The surface our binder covers is a patchwork of strands, loops and short stretches of helix, where tryptophans and tyrosines sit alongside an arginine and several acidic side chains. It belongs to a MutT/NUDIX family protein from Planococcaceae, and the binder is a helical miniprotein of 88 residues.

Here is the target: MEMSNWKGAAGVCINEKNEVLLVLQGVPGEEKKWTVPAGGIEGAETVEQCCTREFFEETGLSVRVIEKLSTRAGEYEDSKVSFEVVYFKVEVTGGEIVLHREDEWIADVAWKPIAEIRELEMTYPDDAELIESLAVQ

And here is the starting binder: MELMSDEDFDELRAFFRRHFPELYPMVKSFYRAIREYRENGGAGSESRRRLYEVLTIVYNIVRDYADDSEEARALVPILEDVLEALRR

Computed backbone of the complex, before any changes:
Amino acid sequence: MEMSNWKGAAGVCINEKNEVLLVLQGVPGEEKKWTVPAGGIEGAETVEQCCTREFFEETGLSVRVIEKLSTRAGEYEDSKVSFEVVYFKVEVTGGEIVLHREDEWIADVAWKPIAEIRELEMTYPDDAELIESLAVQ
Amino acid sequence: MELMSDEDFDELRAFFRRHFPELYPMVKSFYRAIREYRENGGAGSESRRRLYEVLTIVYNIVRDYADDSEEARALVPILEDVLEALRR
Repeated sequence: MEMSNWKGAAGVCINEKNEVLLVLQGVPGEEKKWTVPAGGIEGAETVEQCCTREFFEETGLSVRVIEKLSTRAGEYEDSKVSFEVVYFKVEVTGGEIVLHREDEWIADVAWKPIAEIRELEMTYPDDAELIESLAVQ
Repeated sequence: MELMSDEDFDELRAFFRRHFPELYPMVKSFYRAIREYRENGGAGSESRRRLYEVLTIVYNIVRDYADDSEEARALVPILEDVLEALRR
């Protein structure tokens, strides 16, 4: 039996106004939740390349990886699957926010005030704590 | 080339959101791979490779969970049909 391993990357981008760039994830008929731009490694790319590619694909913004923040990892006990998502701090280098209609999974892209992040329905609630830790006081 | 109905994909998506929420981005990648494959008319070697890579992972997870879940069991033949279609 093969062990299934999934690896991805997520980008946390905070601007000078203490807003984080989030995507509203969900298709029609599904409860939509806010998530940092993220996705799985494709081909031979590095985890950093995955982060910048997914960030651009989901938001239209070009970013540079500044530093690794954390890794979310785990295993599902009822299966032979493990996952790993590496979180990076990123900064915008170009582009503009574009909502791609053909990507039915992304319903919105928006800067959200970090001070209000606990009021948002987040796909991964623990992301809020990480994001709050990065706010400039 | 129709690989998977929207209804069947919605069931797969809901299954992963319920049982494997940390892998939900993988299901998003699978959806994007199917869409790219359709847009290329099944001709692009890169789009086919990407679809096959993510489909293999999705299928293995669903298959391995099928003994514990009627939802997974129902999805197995659907995913096997997608695999078969790609081999043609």

No affinity measurement backs what follows; the structures and the outcomes are all predictions. Every substitution is in the binder, and each mutant is built on and compared with the current lead, the best design so far.

We begin with Ile78Val, in the binder's fourth helix, where the isoleucine has no lasting contact with the target. The substitution is predicted to be harmless. Valine finds no partner either, so the interface probably never notices. With a tie, as with a loss, we keep the current lead.

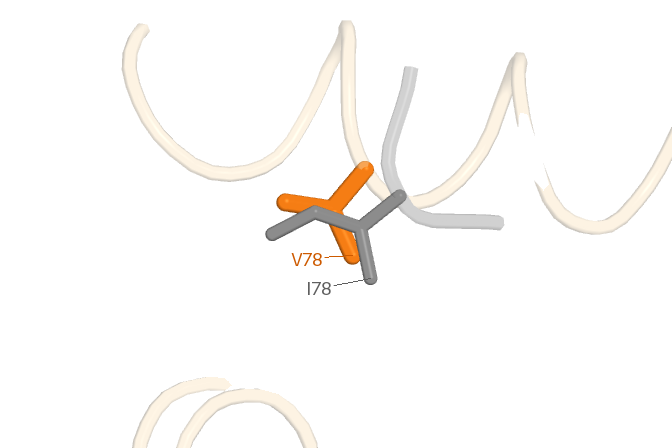
Ile78Val, with the old side chain gray and the new one orange; target residues, blue in these close-ups, are too distant to appear here. In every panel, a dashed line is a polar contact in that particular model; the text counts only contacts that most of the models share.

Next comes Arg17Gln/Tyr24Gln. Arg17, in the first helix, forms a salt bridge with the target's Glu30 and a hydrogen bond to its Glu31 backbone. Tyr24, in the second, rests against target Gln25 and Trp105. The mutant ranks about level. Gln17 lets go and Gln24 only grazes target Tyr124, which suggests that neither original side chain contributes much on balance.

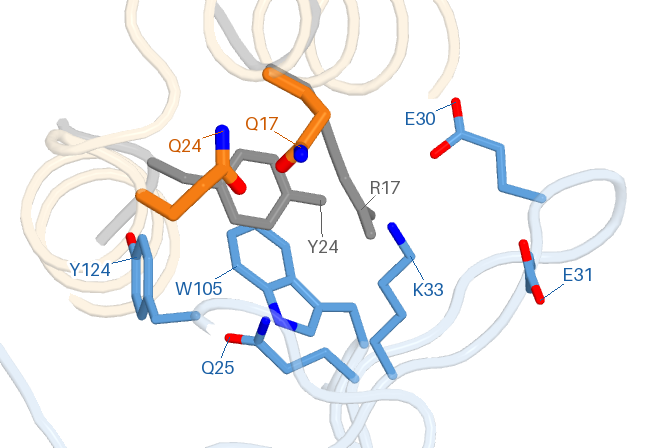
Arg17Gln/Tyr24Gln, with target Gln25, Glu30, Glu31, Trp105 and Tyr124.

Ile61Trp changes a third-helix residue that leans on target Val81. It comes out behind in the prediction. The tryptophan keeps that neighbour and also reaches target Trp6 and Ser79, while elsewhere binder Arg13 loses its salt bridge to target Glu30. Perhaps the bulky ring shifts the binder: touching more need not mean fitting better.

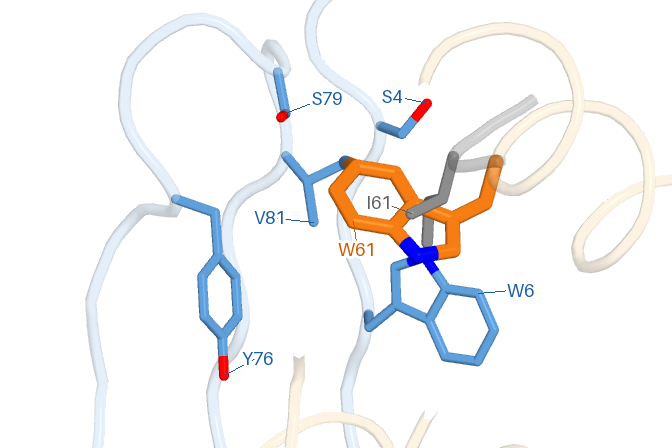
Ile61Trp, with target Trp6, Ser79 and Val81.

In the loop between the binder's first two helices, Phe20Tyr adds a hydroxyl to a ring lying against target Tyr76. The ranking hardly moves. Tyrosine makes the same contact, so the shared aromatic ring appears to be enough.

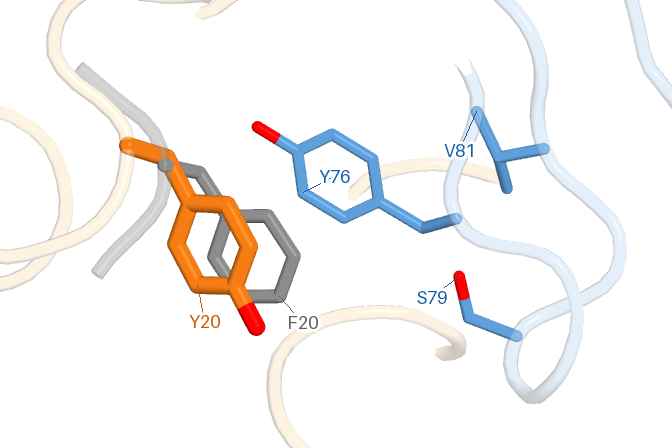
Phe20Tyr, with target Tyr76, Ser79 and Val81.

Phe20Tyr/Asp68Arg repeats that change beside target Tyr76 and reverses a third-helix charge that has no steady partner. This pair is predicted to be harmless. Tyr20 now hydrogen-bonds to target Ser79, and Arg68 forms a salt bridge with target Asp78. Such bonds may only repay the cost of taking polar groups out of water.

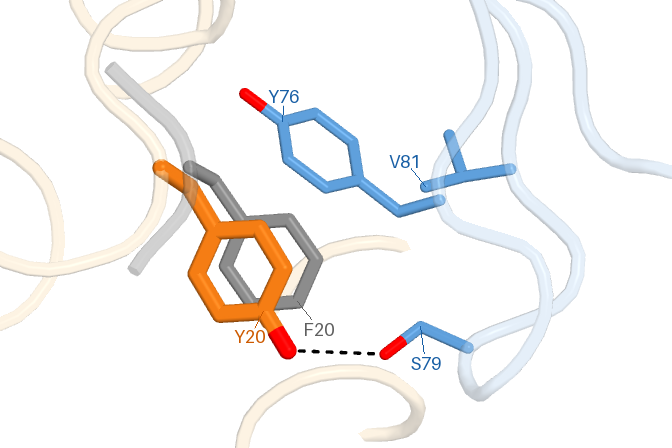
Phe20Tyr from the double mutant, with target Tyr76, Ser79 and Val81.

Now take Arg49Lys, in the third helix, where the arginine just brushes target Gly43. The mutant scores about even with the current lead. Lysine keeps the charge and drops the contact, which was presumably too faint to matter.

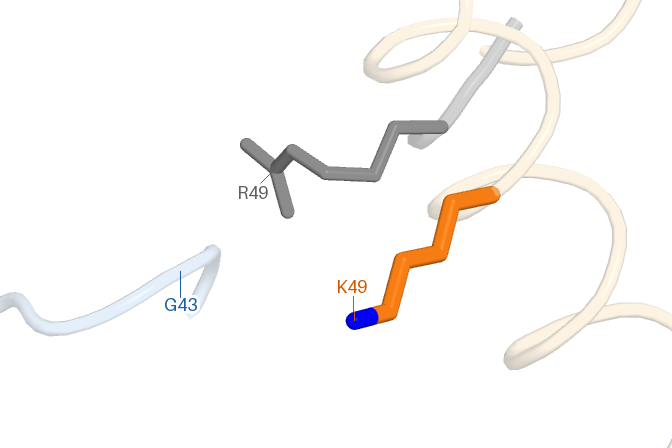
Arg49Lys, with target Gly43.

Next door, Arg50Val replaces an arginine that forms a salt bridge with target Glu42. Predicted binding is essentially unchanged. Valine lies against the same glutamate with no charge to offer, so that bridge looks dispensable.

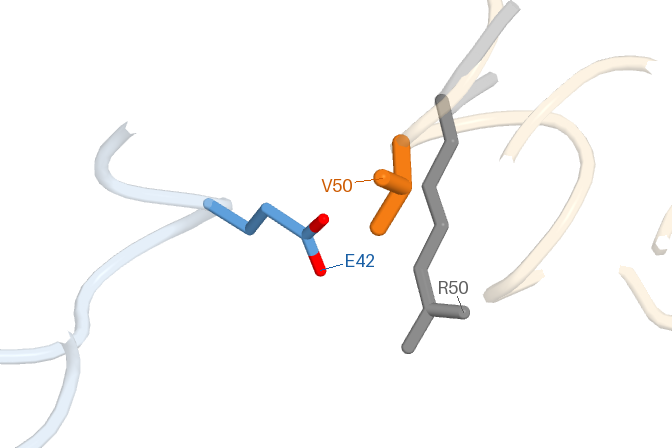
Arg50Val, with target Glu42.

Tyr24Asn returns to the ring that touches target Gln25 and Trp105, this time on its own. The result is a tie. Asparagine only skims target Trp105, Thr123 and Tyr124, and binder Glu22 loses its salt bridge to target Arg72. As with glutamine, we can infer that the tyrosine earns little for its size.

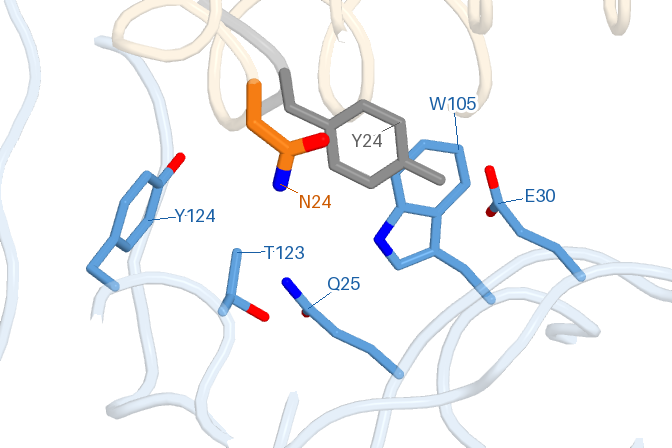
Tyr24Asn, with target Gln25, Trp105, Thr123 and Tyr124.

What about Lys28Ser? This second-helix lysine hydrogen-bonds to the target's Gln25 and Ala38 backbone, pairs with its Glu58 and lies along its Trp105. The substitution is predicted to be harmless, although serine retains only the tryptophan contact. The contacts don't explain why so much can go at so little cost.

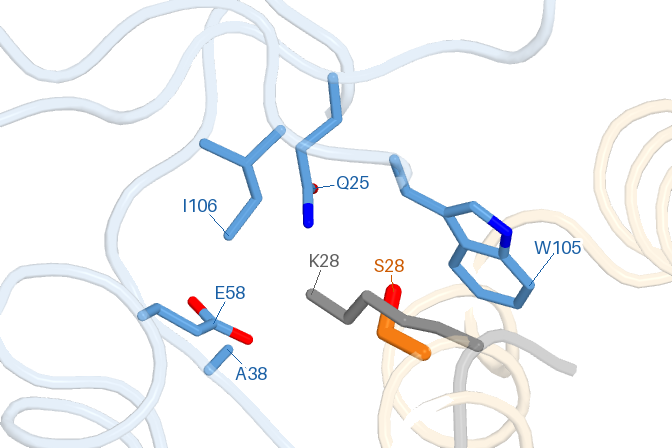
Lys28Ser, with target Gln25, Ala38, Glu58 and Trp105.

Pro25Asp sits near the start of the second helix, where the proline rests on target Trp6. This mutant ranks higher and becomes the current lead. Aspartate stays against the tryptophan, forms a salt bridge with target Arg72, and both touches and hydrogen-bonds to target Tyr124, which gives up its bond to the backbone of binder Pro21. The likely gain is a short carboxylate placed where a positive charge and a hydrogen-bond donor can meet it. Asp25 is carried forward.

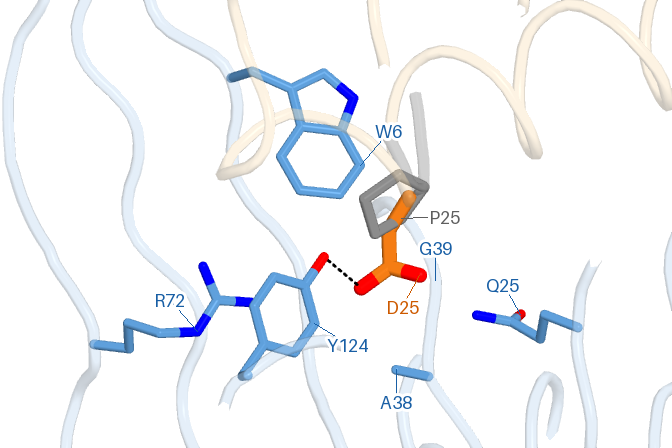
Pro25Asp, with target Trp6, Arg72 and Tyr124.

On that background comes Phe9Ala/Arg35Tyr. Phe9, in the first helix, presses on target Trp105, while Arg35, in the second, lightly touches target Glu102 and Asp103. The pair is predicted to impair binding. Neither new residue holds a contact, and binder Tyr24 and Lys28 also come away from the tryptophan. Looser packing around that ring is a plausible cause, though we cannot separate the two substitutions.

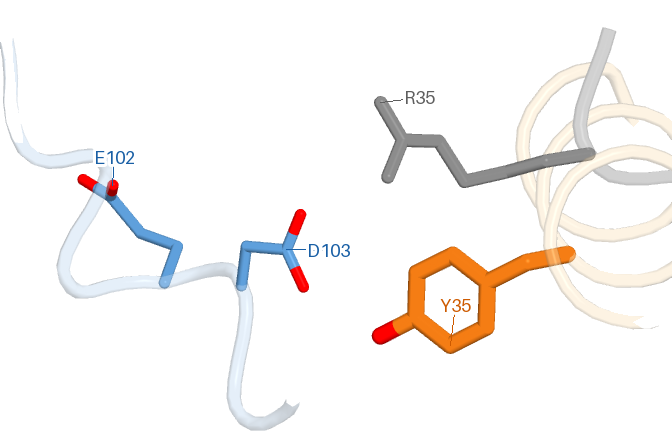
Arg35Tyr from the double mutant, with target Glu102 and Asp103.

Lys28Ala/Arg32Gln changes neighbouring turns of the second helix. Lys28 reaches target Gln25, Ala38, Glu58 and Trp105, and Arg32 forms salt bridges with target Glu54, Glu58 and Asp103. The mutant scores far below the current lead. Alanine has no stable contact, and glutamine merely grazes the target's glutamates. Since serine was tolerated at binder position 28, the trouble may be losing Arg32, or losing both positive charges facing this acidic patch. Arg32 is not changed alone, so that stays open.

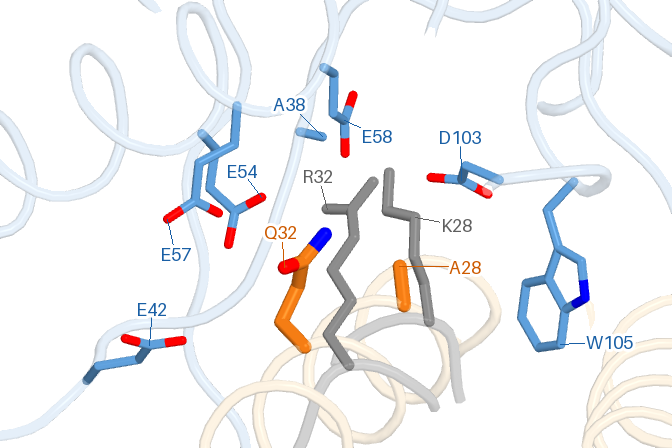
Lys28Ala/Arg32Gln, with target Ala38, Glu54, Glu58, Asp103 and Trp105.

Met26Tyr, also in the second helix, replaces a methionine nestled against target Trp6. It ranks far lower. Tyrosine still meets the tryptophan, but binder Glu22 loses a backbone hydrogen bond with target Arg72, and binder Tyr24 leaves target Thr123. A rigid ring may fit poorly where a flexible chain could adapt, though these small shifts hardly account for so large a drop.

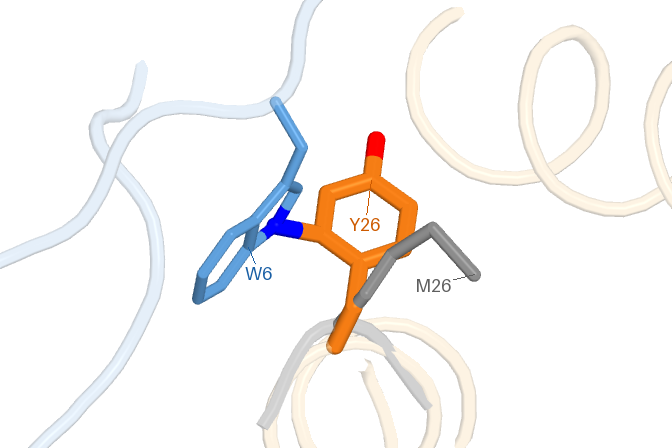
Met26Tyr, with target Trp6.

Consider Glu22Asp/Lys28Glu. Glu22, in the binder's loop, contacts target Arg72, Tyr76 and Phe83, and Lys28 has its salt bridge to target Glu58 among its other contacts. The combination is predicted to be harmful. Asp22 keeps its neighbours and forms a salt bridge with the arginine. Glu28 still touches target Gln25 and Trp105, but brings a negative charge close to Glu58. Repulsion would explain why glutamate fares worse than serine did, although Asp22 could share the blame.

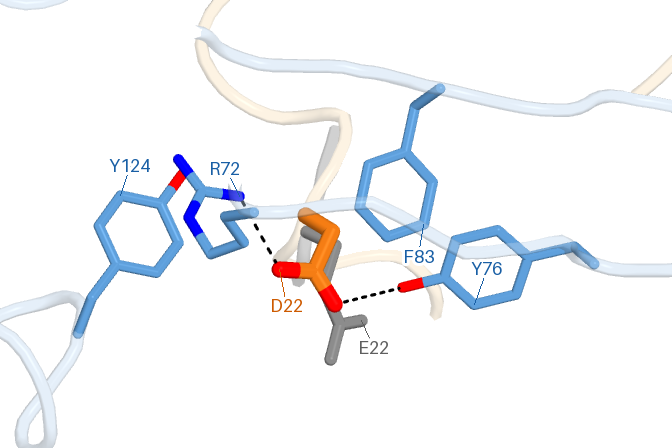
Glu22Asp from the double mutant, with target Arg72, Tyr76, Phe83 and Tyr124.

In Arg13Ser/Tyr24Phe, the first-helix arginine starts out against target Val27, Glu30 and Trp105, and the tyrosine against target Gln25, Trp105 and Thr123. The mutant comes out ahead in the prediction, and both substitutions join the current lead. Ser13 keeps only the valine contact, while Phe24 holds the tyrosine's partners and adds target Gly26 and Tyr124. The ring may settle better without its hydroxyl, but this pair alone cannot assign the credit.

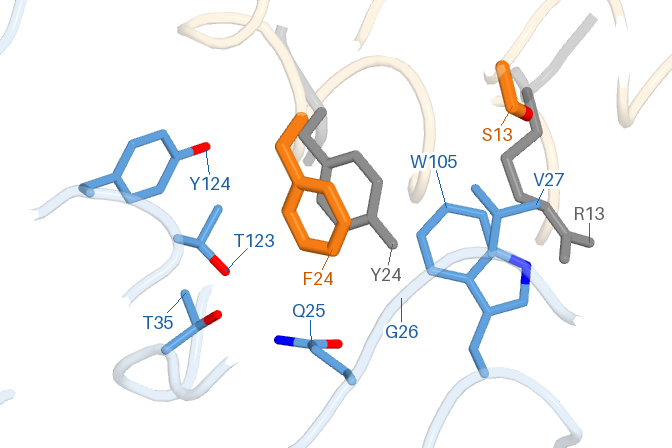
Arg13Ser/Tyr24Phe, with target Gln25, Gly26, Val27, Trp105, Thr123 and Tyr124.

Arg49Gln revisits the arginine at the fringe of the interface, just within reach of target Gly43. It is predicted to be harmless. Glutamine, like lysine, makes no lasting contact, so even the charge seems unnecessary here.

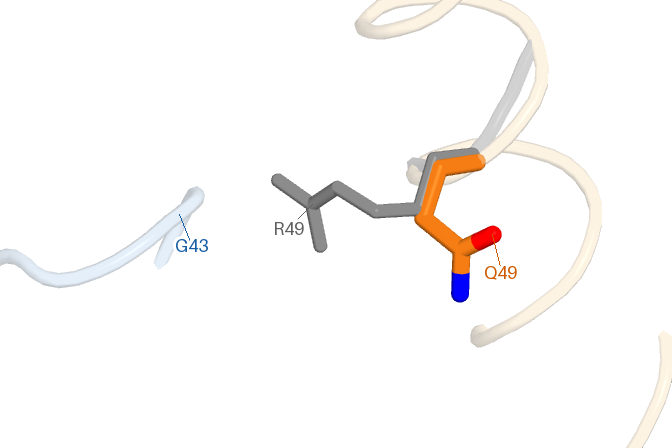
Arg49Gln, with target Gly43.

Ile57Leu/Ile61Thr alters the third helix, where Ile57 touches target Ser4, Trp6 and Val81, and Ile61 shares that valine. The mutant ranks alongside the current lead, which stays. Leu57 retains only the serine contact, and Thr61 makes a backbone hydrogen bond with target Ser79. New polar contacts may offset the lost packing, or that packing may simply count for little.

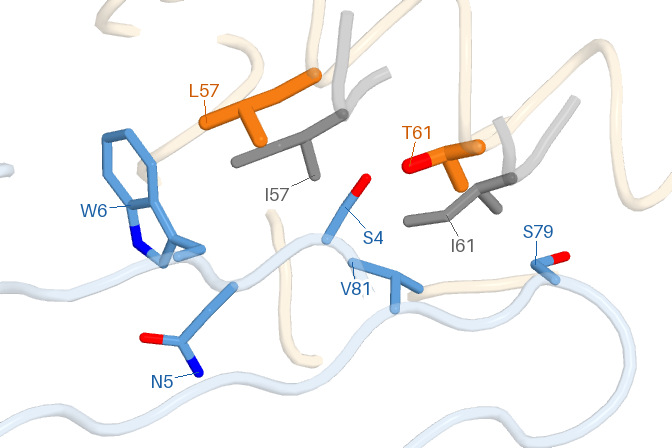
Ile57Leu/Ile61Thr, with target Ser4, Trp6, Ser79 and Val81.

Phe24Tyr puts the hydroxyl back on the ring lying among target Gln25, Gly26, Trp105, Thr123 and Tyr124, with binder Ser13 left in place. It scores below the current lead. Tyrosine loses touch with target Gln25 and Tyr124. This isolates a preference for phenylalanine, probably because the hydroxyl is hard to accommodate. If that cost cancels the benefit of the ring, it would also explain why glutamine and asparagine matched tyrosine earlier.

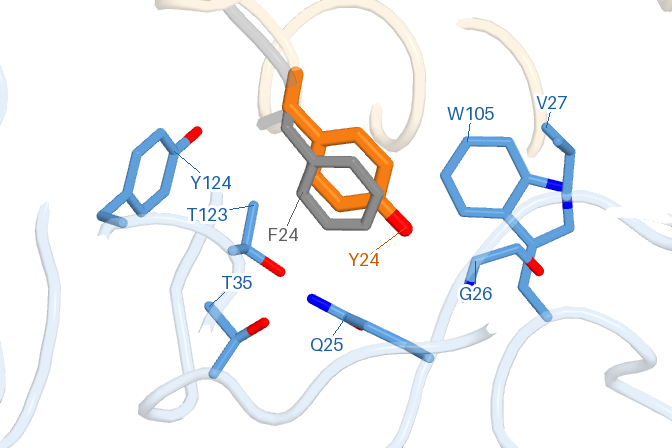
Phe24Tyr, with target Gln25, Gly26, Trp105, Thr123 and Tyr124.

The best design overall is therefore Arg13Ser/Tyr24Phe/Pro25Asp. It ranks far above the start, and its interface is predicted with confidence.

Here is its sequence: MELMSDEDFDELSAFFRRHFPELFDMVKSFYRAIREYRENGGAGSESRRRLYEVLTIVYNIVRDYADDSEEARALVPILEDVLEALRR

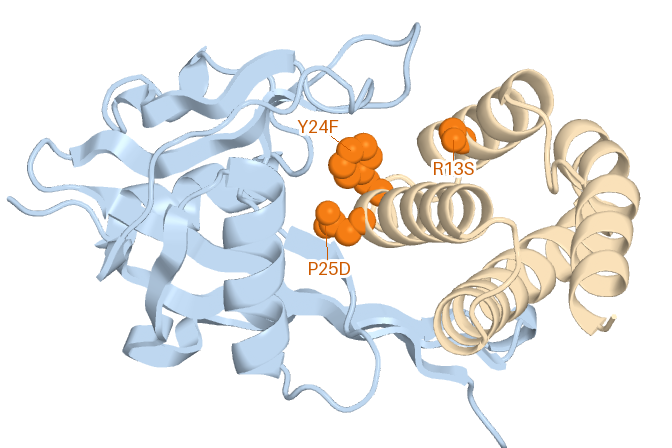
The whole final complex, with the target pale blue, the binder pale orange, and the side chains of Arg13Ser/Tyr24Phe/Pro25Asp as orange spheres.

So what does this target want? The predictions favor an interface centred on the binder's second helix. They prefer phenylalanine at position 24, spanning target Gln25, Trp105 and Tyr124, and aspartate at 25, meeting target Arg72 and Tyr124. At binder position 26, against target Trp6, they strongly prefer flexible methionine to tyrosine. Less certainly, because the evidence comes from paired substitutions, they favor an aromatic residue at binder position 9 against target Trp105, and positive charge facing target Glu54 and Glu58, supplied by binder Arg32 with or without Lys28.

Binder positions 17, 49, 50, 57, 68 and 78 tolerate the changes tried, and position 20 accepts either phenylalanine or tyrosine. What the predictions advise against is tyrosine at 24 or 26, tryptophan at 61 and, probably, meeting the target's acidic patch with a negative charge at 28 or with no positive charge at either 28 or 32.